# Designing an antibody Fv against a RelE/StbE toxin

The target is an addiction module toxin of the RelE/StbE family from Dethiosulfovibrionaceae.

Target sequence (residues unprefixed): MDWTIEWSERSLKDLQSLEKQVRNRVYSYLDVISKLPNPRLRGRSLTGNLDEYWRYRIGDYRVICDIQDNRLIVLILQVGHRRDIYKRRSLMR

Starting Fv (heavy chain H: and light chain L:, each numbered sequentially): VH: QVQLKESGPGLVAPSQSLSITCTVSGFSLTDYSINWVRQPPEKGLEWLGMIIFFGKTKYNSALKSRLSITKDNSKSQVFLKMNSLQTDDTARYYCAMSDDDTSADYWGQGTLVTVSA VL: NIMMTQSPSSLAVSAGEKVTMSCKSSQSLFSPNSGKNALAWYQQKPGQSPKLLIYWVSTRASGVPDRFTGSGSGTDFTLTINSVQTEDLAVYYCHQDYKGSTFGGGTKLEIK

Every structure and every effect on binding described here is a computational prediction, not a measurement.

## Trial 1: L:Asp97

Changing L:aspartate 97 to valine leaves predicted affinity about the same. Either residue forms a backbone-to-backbone hydrogen bond with target Asn49, which may explain why the side chain can vary. Elsewhere, L:Asn33 and L:Ser34 lose their hydrogen bonds to Ser45, and L:Ser34 no longer rests against Thr47. The parent, meaning the best design so far, remains the starting Fv.

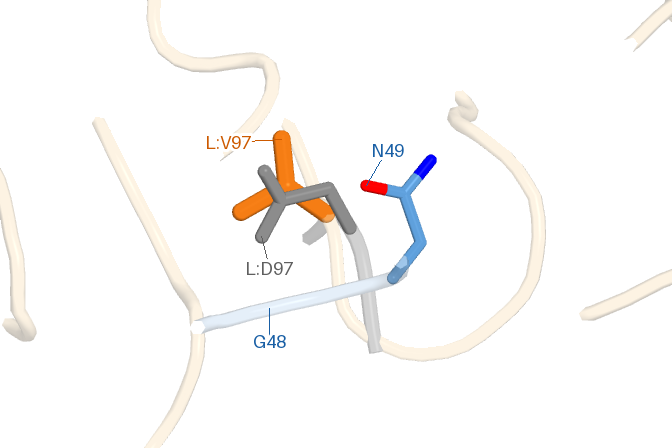
L:aspartate 97 to valine, with the old side chain in gray, the new one in orange, and target Gly48 and Asn49 in blue. The close-ups each come from a single predicted structure, whose polar contacts are dashed; a bond that most other predictions lack is treated as absent in the text.

## Trial 2: H:Lys58

With H:lysine 58 to glutamine, predicted affinity decreases. In the parent, this CDR-H2 lysine lies against target Asn49, hydrogen-bonds to its backbone and forms a salt bridge with Glu52. The variant cannot be placed reliably on the target, but glutamine has no charge, so losing the salt bridge is a plausible cause. Lysine stays.

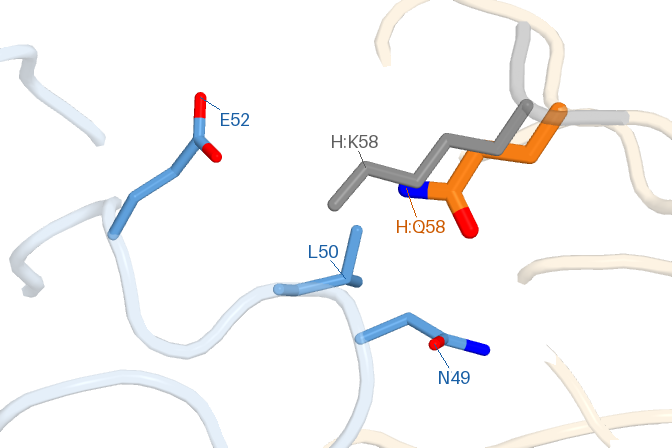
H:lysine 58 to glutamine, beside target Asn49, Leu50 and Glu52.

## Trial 3: H:Asp31 and H:Asp101

Together, H:aspartate 31 to serine and H:aspartate 101 to glutamate make little difference to predicted affinity. In CDR-H1, position 31 trades a backbone hydrogen bond to target Arg62 for contact with Arg83. In CDR-H3, H:Asp101 forms salt bridges with Arg44, Arg55 and Arg57, whereas the longer glutamate keeps only Arg55. Either the lost contacts contribute little or the changes offset each other. Neither replacement is kept.

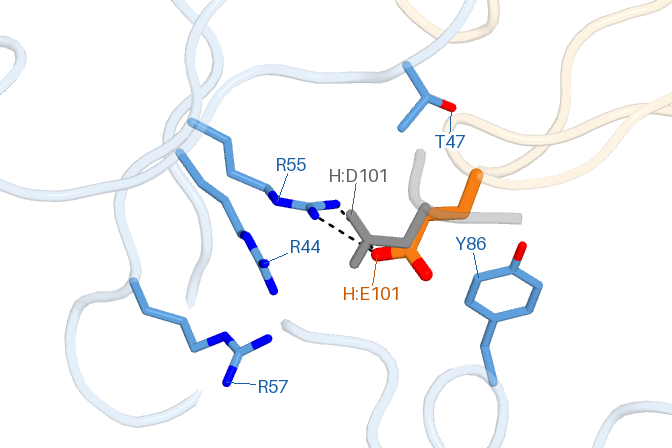
H:aspartate 101 to glutamate, with target Arg44, Thr47, Arg55, Arg57 and Tyr86.

## Trial 4: H:Lys58 and H:Asp101

The variant combining H:lysine 58 to histidine with H:aspartate 101 to leucine is expected to be a weaker binder. Both original residues meet opposite charges on the target: Glu52 for the lysine, and the arginine cluster for the aspartate. Mostly neutral histidine and nonpolar leucine are unlikely to preserve these pairings. With no dependable structure and both changes made at once, the cost cannot be apportioned. The parent stands.

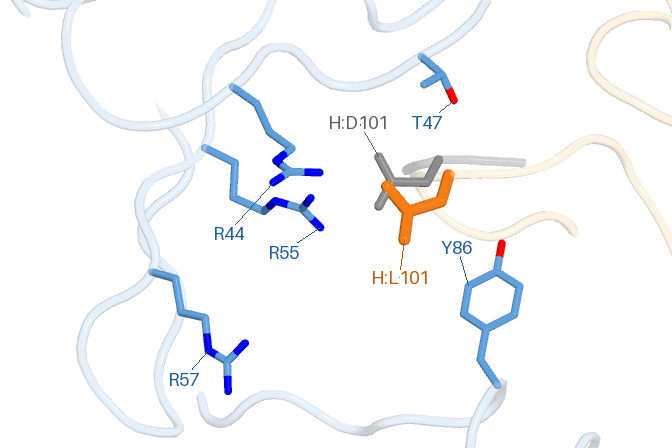
H:aspartate 101 to leucine, near target Arg44, Thr47, Arg55, Arg57 and Tyr86.

## Trial 5: H:Tyr32 and H:Phe53

Predicted affinity decreases when H:tyrosine 32 to leucine accompanies H:phenylalanine 53 to valine. H:Tyr32, in CDR-H1, leans on target Ile85 and hydrogen-bonds to its backbone. H:Phe53, in CDR-H2, nestles among Leu46, Arg62, Ile64 and Gln78. The new contacts are uncertain, but leucine lacks the hydroxyl and valine covers much less surface than a ring, so either could be responsible. Both are discarded.

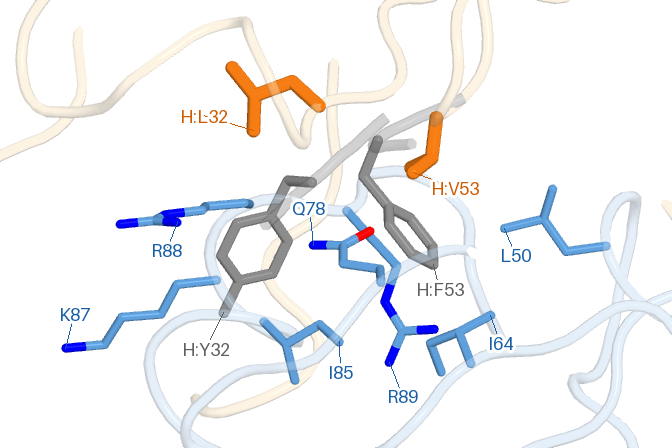
H:phenylalanine 53 to valine and H:tyrosine 32 to leucine, with target residues including Ile64, Gln78 and Ile85.

## Trial 6: H:Phe53 and H:Asp101

Pairing H:phenylalanine 53 to tryptophan with H:aspartate 101 to glutamate lowers predicted affinity. No trustworthy binding geometry emerges. Because H:Glu101 is tolerated in trial 3, suspicion falls on tryptophan, which may be too bulky for the space beside target Leu46 and Ile64. It is not tested alone, however. The parent is unchanged.

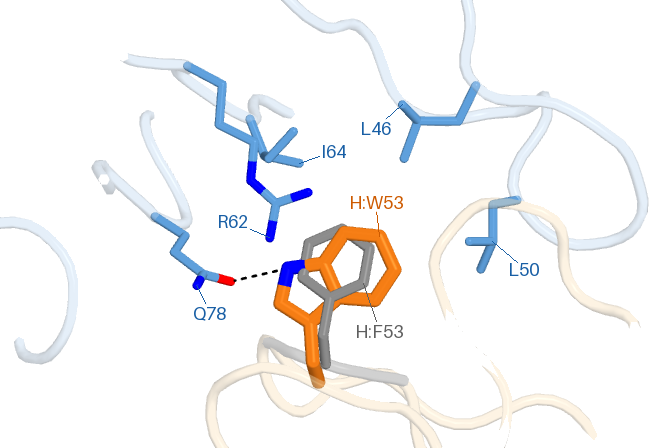
H:phenylalanine 53 to tryptophan, among target Leu46, Leu50, Arg62, Ile64 and Gln78.

## Trial 7: H:Ile52

The replacement of H:isoleucine 52 to leucine is expected to give a weaker binder. This CDR-H2 isoleucine makes hydrophobic contact with target Leu50, while the variant's arrangement is unresolved. The two side chains share size and nonpolar character, which suggests that the position of the branch matters, either for the contact or for loop shape. Isoleucine is retained.

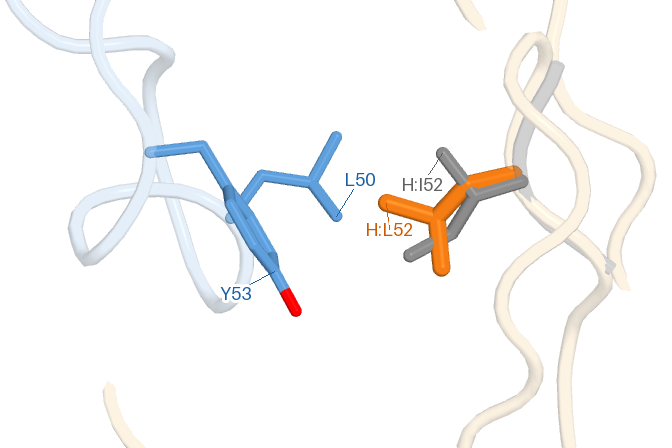
H:isoleucine 52 to leucine, next to target Leu50 and Tyr53.

## Trial 8: H:Asp101 and L:Lys99

After H:aspartate 101 to tryptophan and L:lysine 99 to phenylalanine, predicted affinity decreases. In the parent, the aspartate pairs with target arginines, and the CDR-L3 lysine only grazes Asn49. Large aromatic groups may fit poorly in these polar surroundings, though the modelled complex is too uncertain to implicate either one. Neither goes forward.

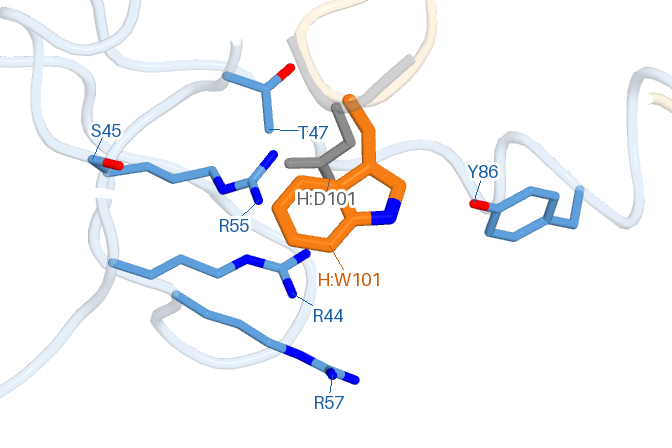
H:aspartate 101 to tryptophan, with target residues including Arg44, Arg55 and Arg57.

## Trial 9: H:Lys58

Changing H:lysine 58 to arginine decreases predicted affinity. Arginine could in principle still pair with target Glu52, but its contacts cannot be established. Charge alone therefore seems insufficient: lysine's compact amino group may reach both Glu52 and the Asn49 backbone in a way that a broad guanidinium cannot. The parent keeps its lysine.

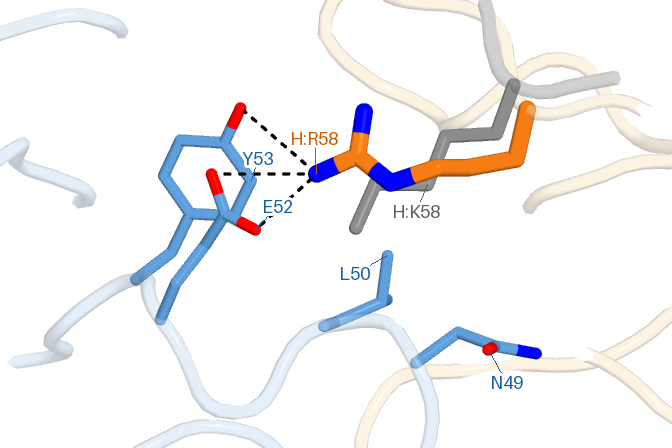
H:lysine 58 to arginine, beside target Asn49, Leu50, Glu52 and Tyr53.

## Trial 10: H:Asp105 and L:Asn33

An Fv carrying H:aspartate 105 to serine and L:asparagine 33 to tyrosine is expected to bind more weakly. H:Asp105, in CDR-H3, has no persistent target contact in the parent. L:Asn33, in CDR-L1, hydrogen-bonds to target Ser45 through its own backbone and also bonds to the backbone of Asp51. Tyrosine might disrupt that short-range fit, or serine might alter CDR-H3; no reliable structure distinguishes these possibilities. Both are dropped.

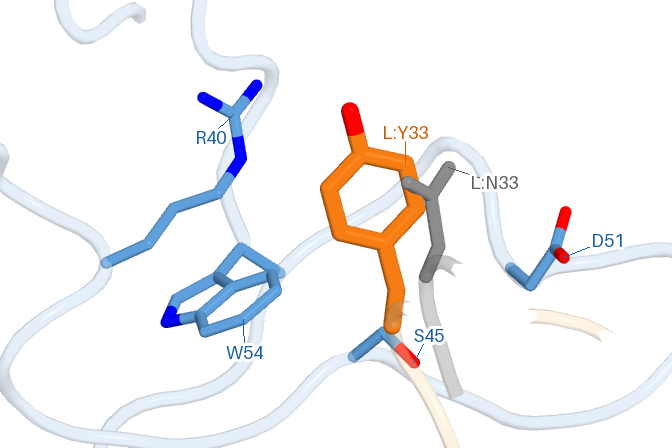
L:asparagine 33 to tyrosine, with target Arg40, Ser45, Asp51 and Trp54.

## Trial 11: H:Lys58

Predicted affinity decreases with H:lysine 58 to tyrosine. The variant's placement is unclear, but a rigid, neutral ring cannot reproduce the salt bridge to target Glu52. Glutamine, arginine and tyrosine each fall short on their own, suggesting that this site needs both lysine's charge and its shape. The parent stays.

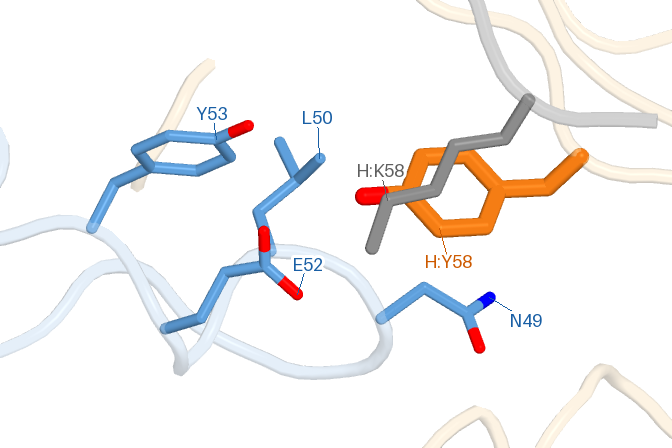
H:lysine 58 to tyrosine, near target Asn49, Leu50, Glu52 and Tyr53.

## Trial 12: H:Asp101

With H:aspartate 101 to asparagine, predicted affinity increases. The salt bridges to target Arg44, Arg55 and Arg57 give way to a backbone hydrogen bond to Thr47. That exchange does not by itself explain the gain. One possibility is that a neutral amide costs less to remove from water than a carboxylate, while remaining small and polar, unlike leucine or tryptophan. This variant becomes the parent.

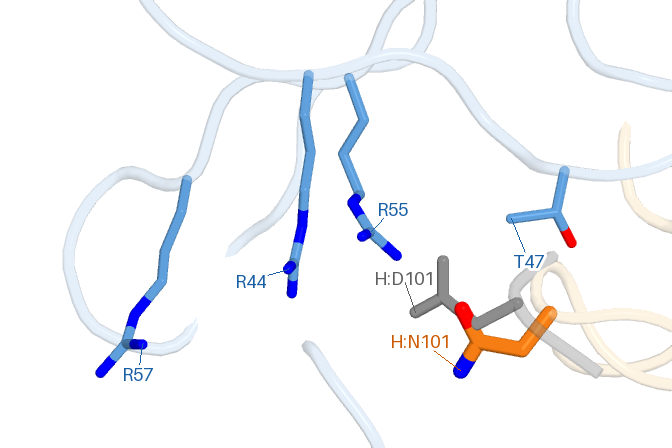
H:aspartate 101 to asparagine, with target Arg44, Thr47, Arg55 and Arg57.

## Trial 13: H:Lys56 and L:Asp97

Combining H:lysine 56 to arginine with L:aspartate 97 to valine is expected to give a stronger binder. In the parent, the CDR-H2 lysine only brushes target Tyr53. Arginine lies against Tyr53 and Leu77 and forms a salt bridge with Asp66, a setting suited to its long reach and flat, charged tip. L:Val97 preserves the backbone bond to Asn49. Elsewhere, H:Asp31 gains a salt bridge with Arg62, H:Lys58 loses its packing against Asn49, and L:Asn33 loses its bond to Ser45.

Valine alone makes little difference in trial 1, so arginine is the likelier source of the gain, although that comparison uses an earlier parent. Both replacements are carried forward.

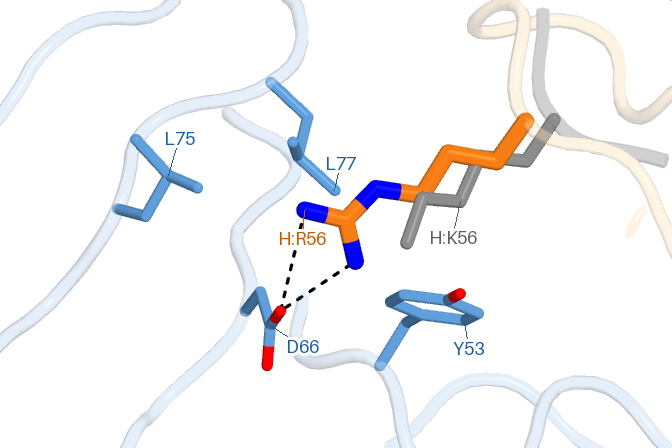
H:lysine 56 to arginine, among target Tyr53, Asp66, Leu75 and Leu77.

## Trial 14: H:Arg56 and L:Ser34

With H:arginine 56 to lysine and L:serine 34 to valine, predicted affinity decreases sharply. No credible complex is obtained. Restoring lysine probably sacrifices arginine's contacts with target Tyr53, Leu77 and Asp66. The CDR-L1 serine only skims Ser45 and Thr47, but a branched, nonpolar valine could crowd that loop and add to the loss. Neither replacement is adopted.

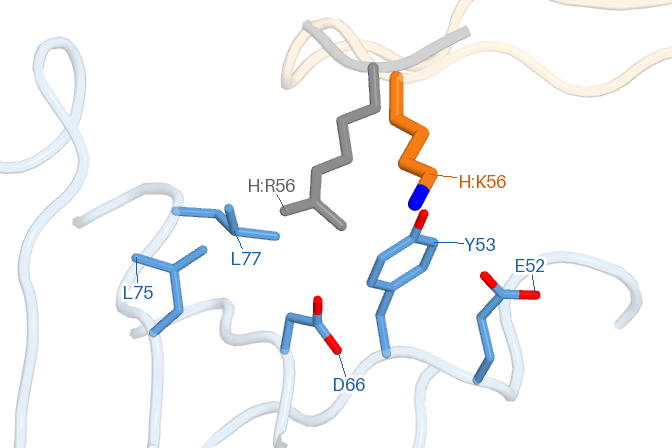
H:arginine 56 to lysine, with target Glu52, Tyr53, Asp66, Leu75 and Leu77.

## Trial 15: H:Asp31 and H:Asp99

When H:aspartate 31 to serine joins H:aspartate 99 to threonine, predicted affinity increases. Position 31 gives up its salt bridge with target Arg62, leaving only glancing contact with Arg62 and Asp84. In CDR-H3, H:Asp99 scarcely reaches Arg88, whereas threonine hydrogen-bonds to it and sits against Leu91. Threonine's hydroxyl and methyl groups plausibly suit this mixed helical surface, although neither replacement is tested alone.

Other contacts shift too. H:Arg56 adds a hydrogen bond to Tyr53, and H:Asn101 gains a backbone bond with Asn49 and contact with Leu50. Meanwhile, H:Tyr32 leaves Arg88, H:Met50 leaves Leu50, and H:Asp100 loses its backbone-to-backbone bond with Thr47. Both replacements are kept.

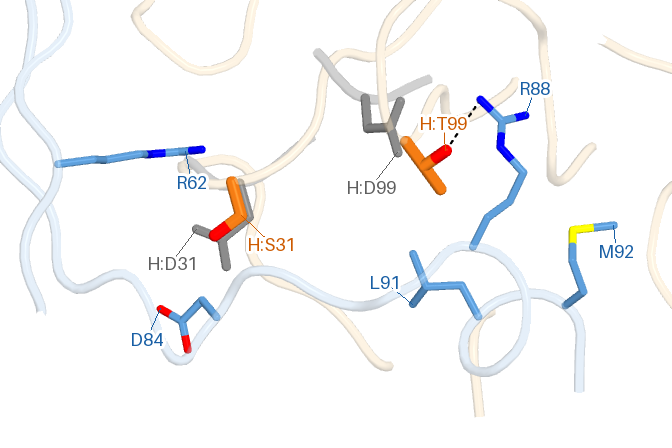
H:aspartate 31 to serine and H:aspartate 99 to threonine, with target Arg62, Asp84, Arg88, Leu91 and Met92.

## The final design and what the target favors

The best design comes from trial 15 and carries H:Ser31, H:Arg56, H:Thr99, H:Asn101 and L:Val97. It is expected to be a much stronger binder than the starting Fv, and its interface is modelled with confidence.

Final sequence: VH: QVQLKESGPGLVAPSQSLSITCTVSGFSLTSYSINWVRQPPEKGLEWLGMIIFFGRTKYNSALKSRLSITKDNSKSQVFLKMNSLQTDDTARYYCAMSTDNTSADYWGQGTLVTVSA VL: NIMMTQSPSSLAVSAGEKVTMSCKSSQSLFSPNSGKNALAWYQQKPGQSPKLLIYWVSTRASGVPDRFTGSGSGTDFTLTINSVQTEDLAVYYCHQVYKGSTFGGGTKLEIK

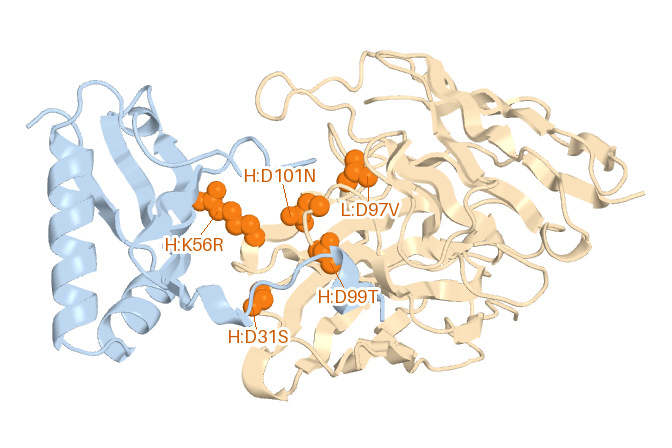
The final complex, with the target in pale blue, the binder in pale orange, and side chains that differ from the start as orange spheres.

The predictions favor a closely fitted hydrophobic center in CDR-H2: H:Ile52 against target Leu50, and the rings of H:Phe53 and H:Phe54 (the latter never varied) over Ile64 and its neighbors. Beside it, they favor specific positive side chains, with arginine at H:56 for Asp66 and Tyr53, and lysine at H:58 for Glu52 and Asn49.

In CDR-H3, they favor small, neutral, polar residues at H:99 and H:101. Target Arg88 is then held by hydrogen bonds from H:Thr99, H:Thr102 and H:Ser103 and by salt bridges from H:Asp100 and H:Asp105, while H:Tyr32 and H:Tyr106 cover Leu91. Backbone bonds from H:Asn101, L:Val97 and L:Gly100 secure Asn49.

The predictions argue against replacing H:Lys58 or H:Ile52, even conservatively. Less firmly, since the evidence comes from paired replacements, they disfavor resizing H:Phe53 or putting bulkier, more hydrophobic groups at H:101, L:33 or L:34.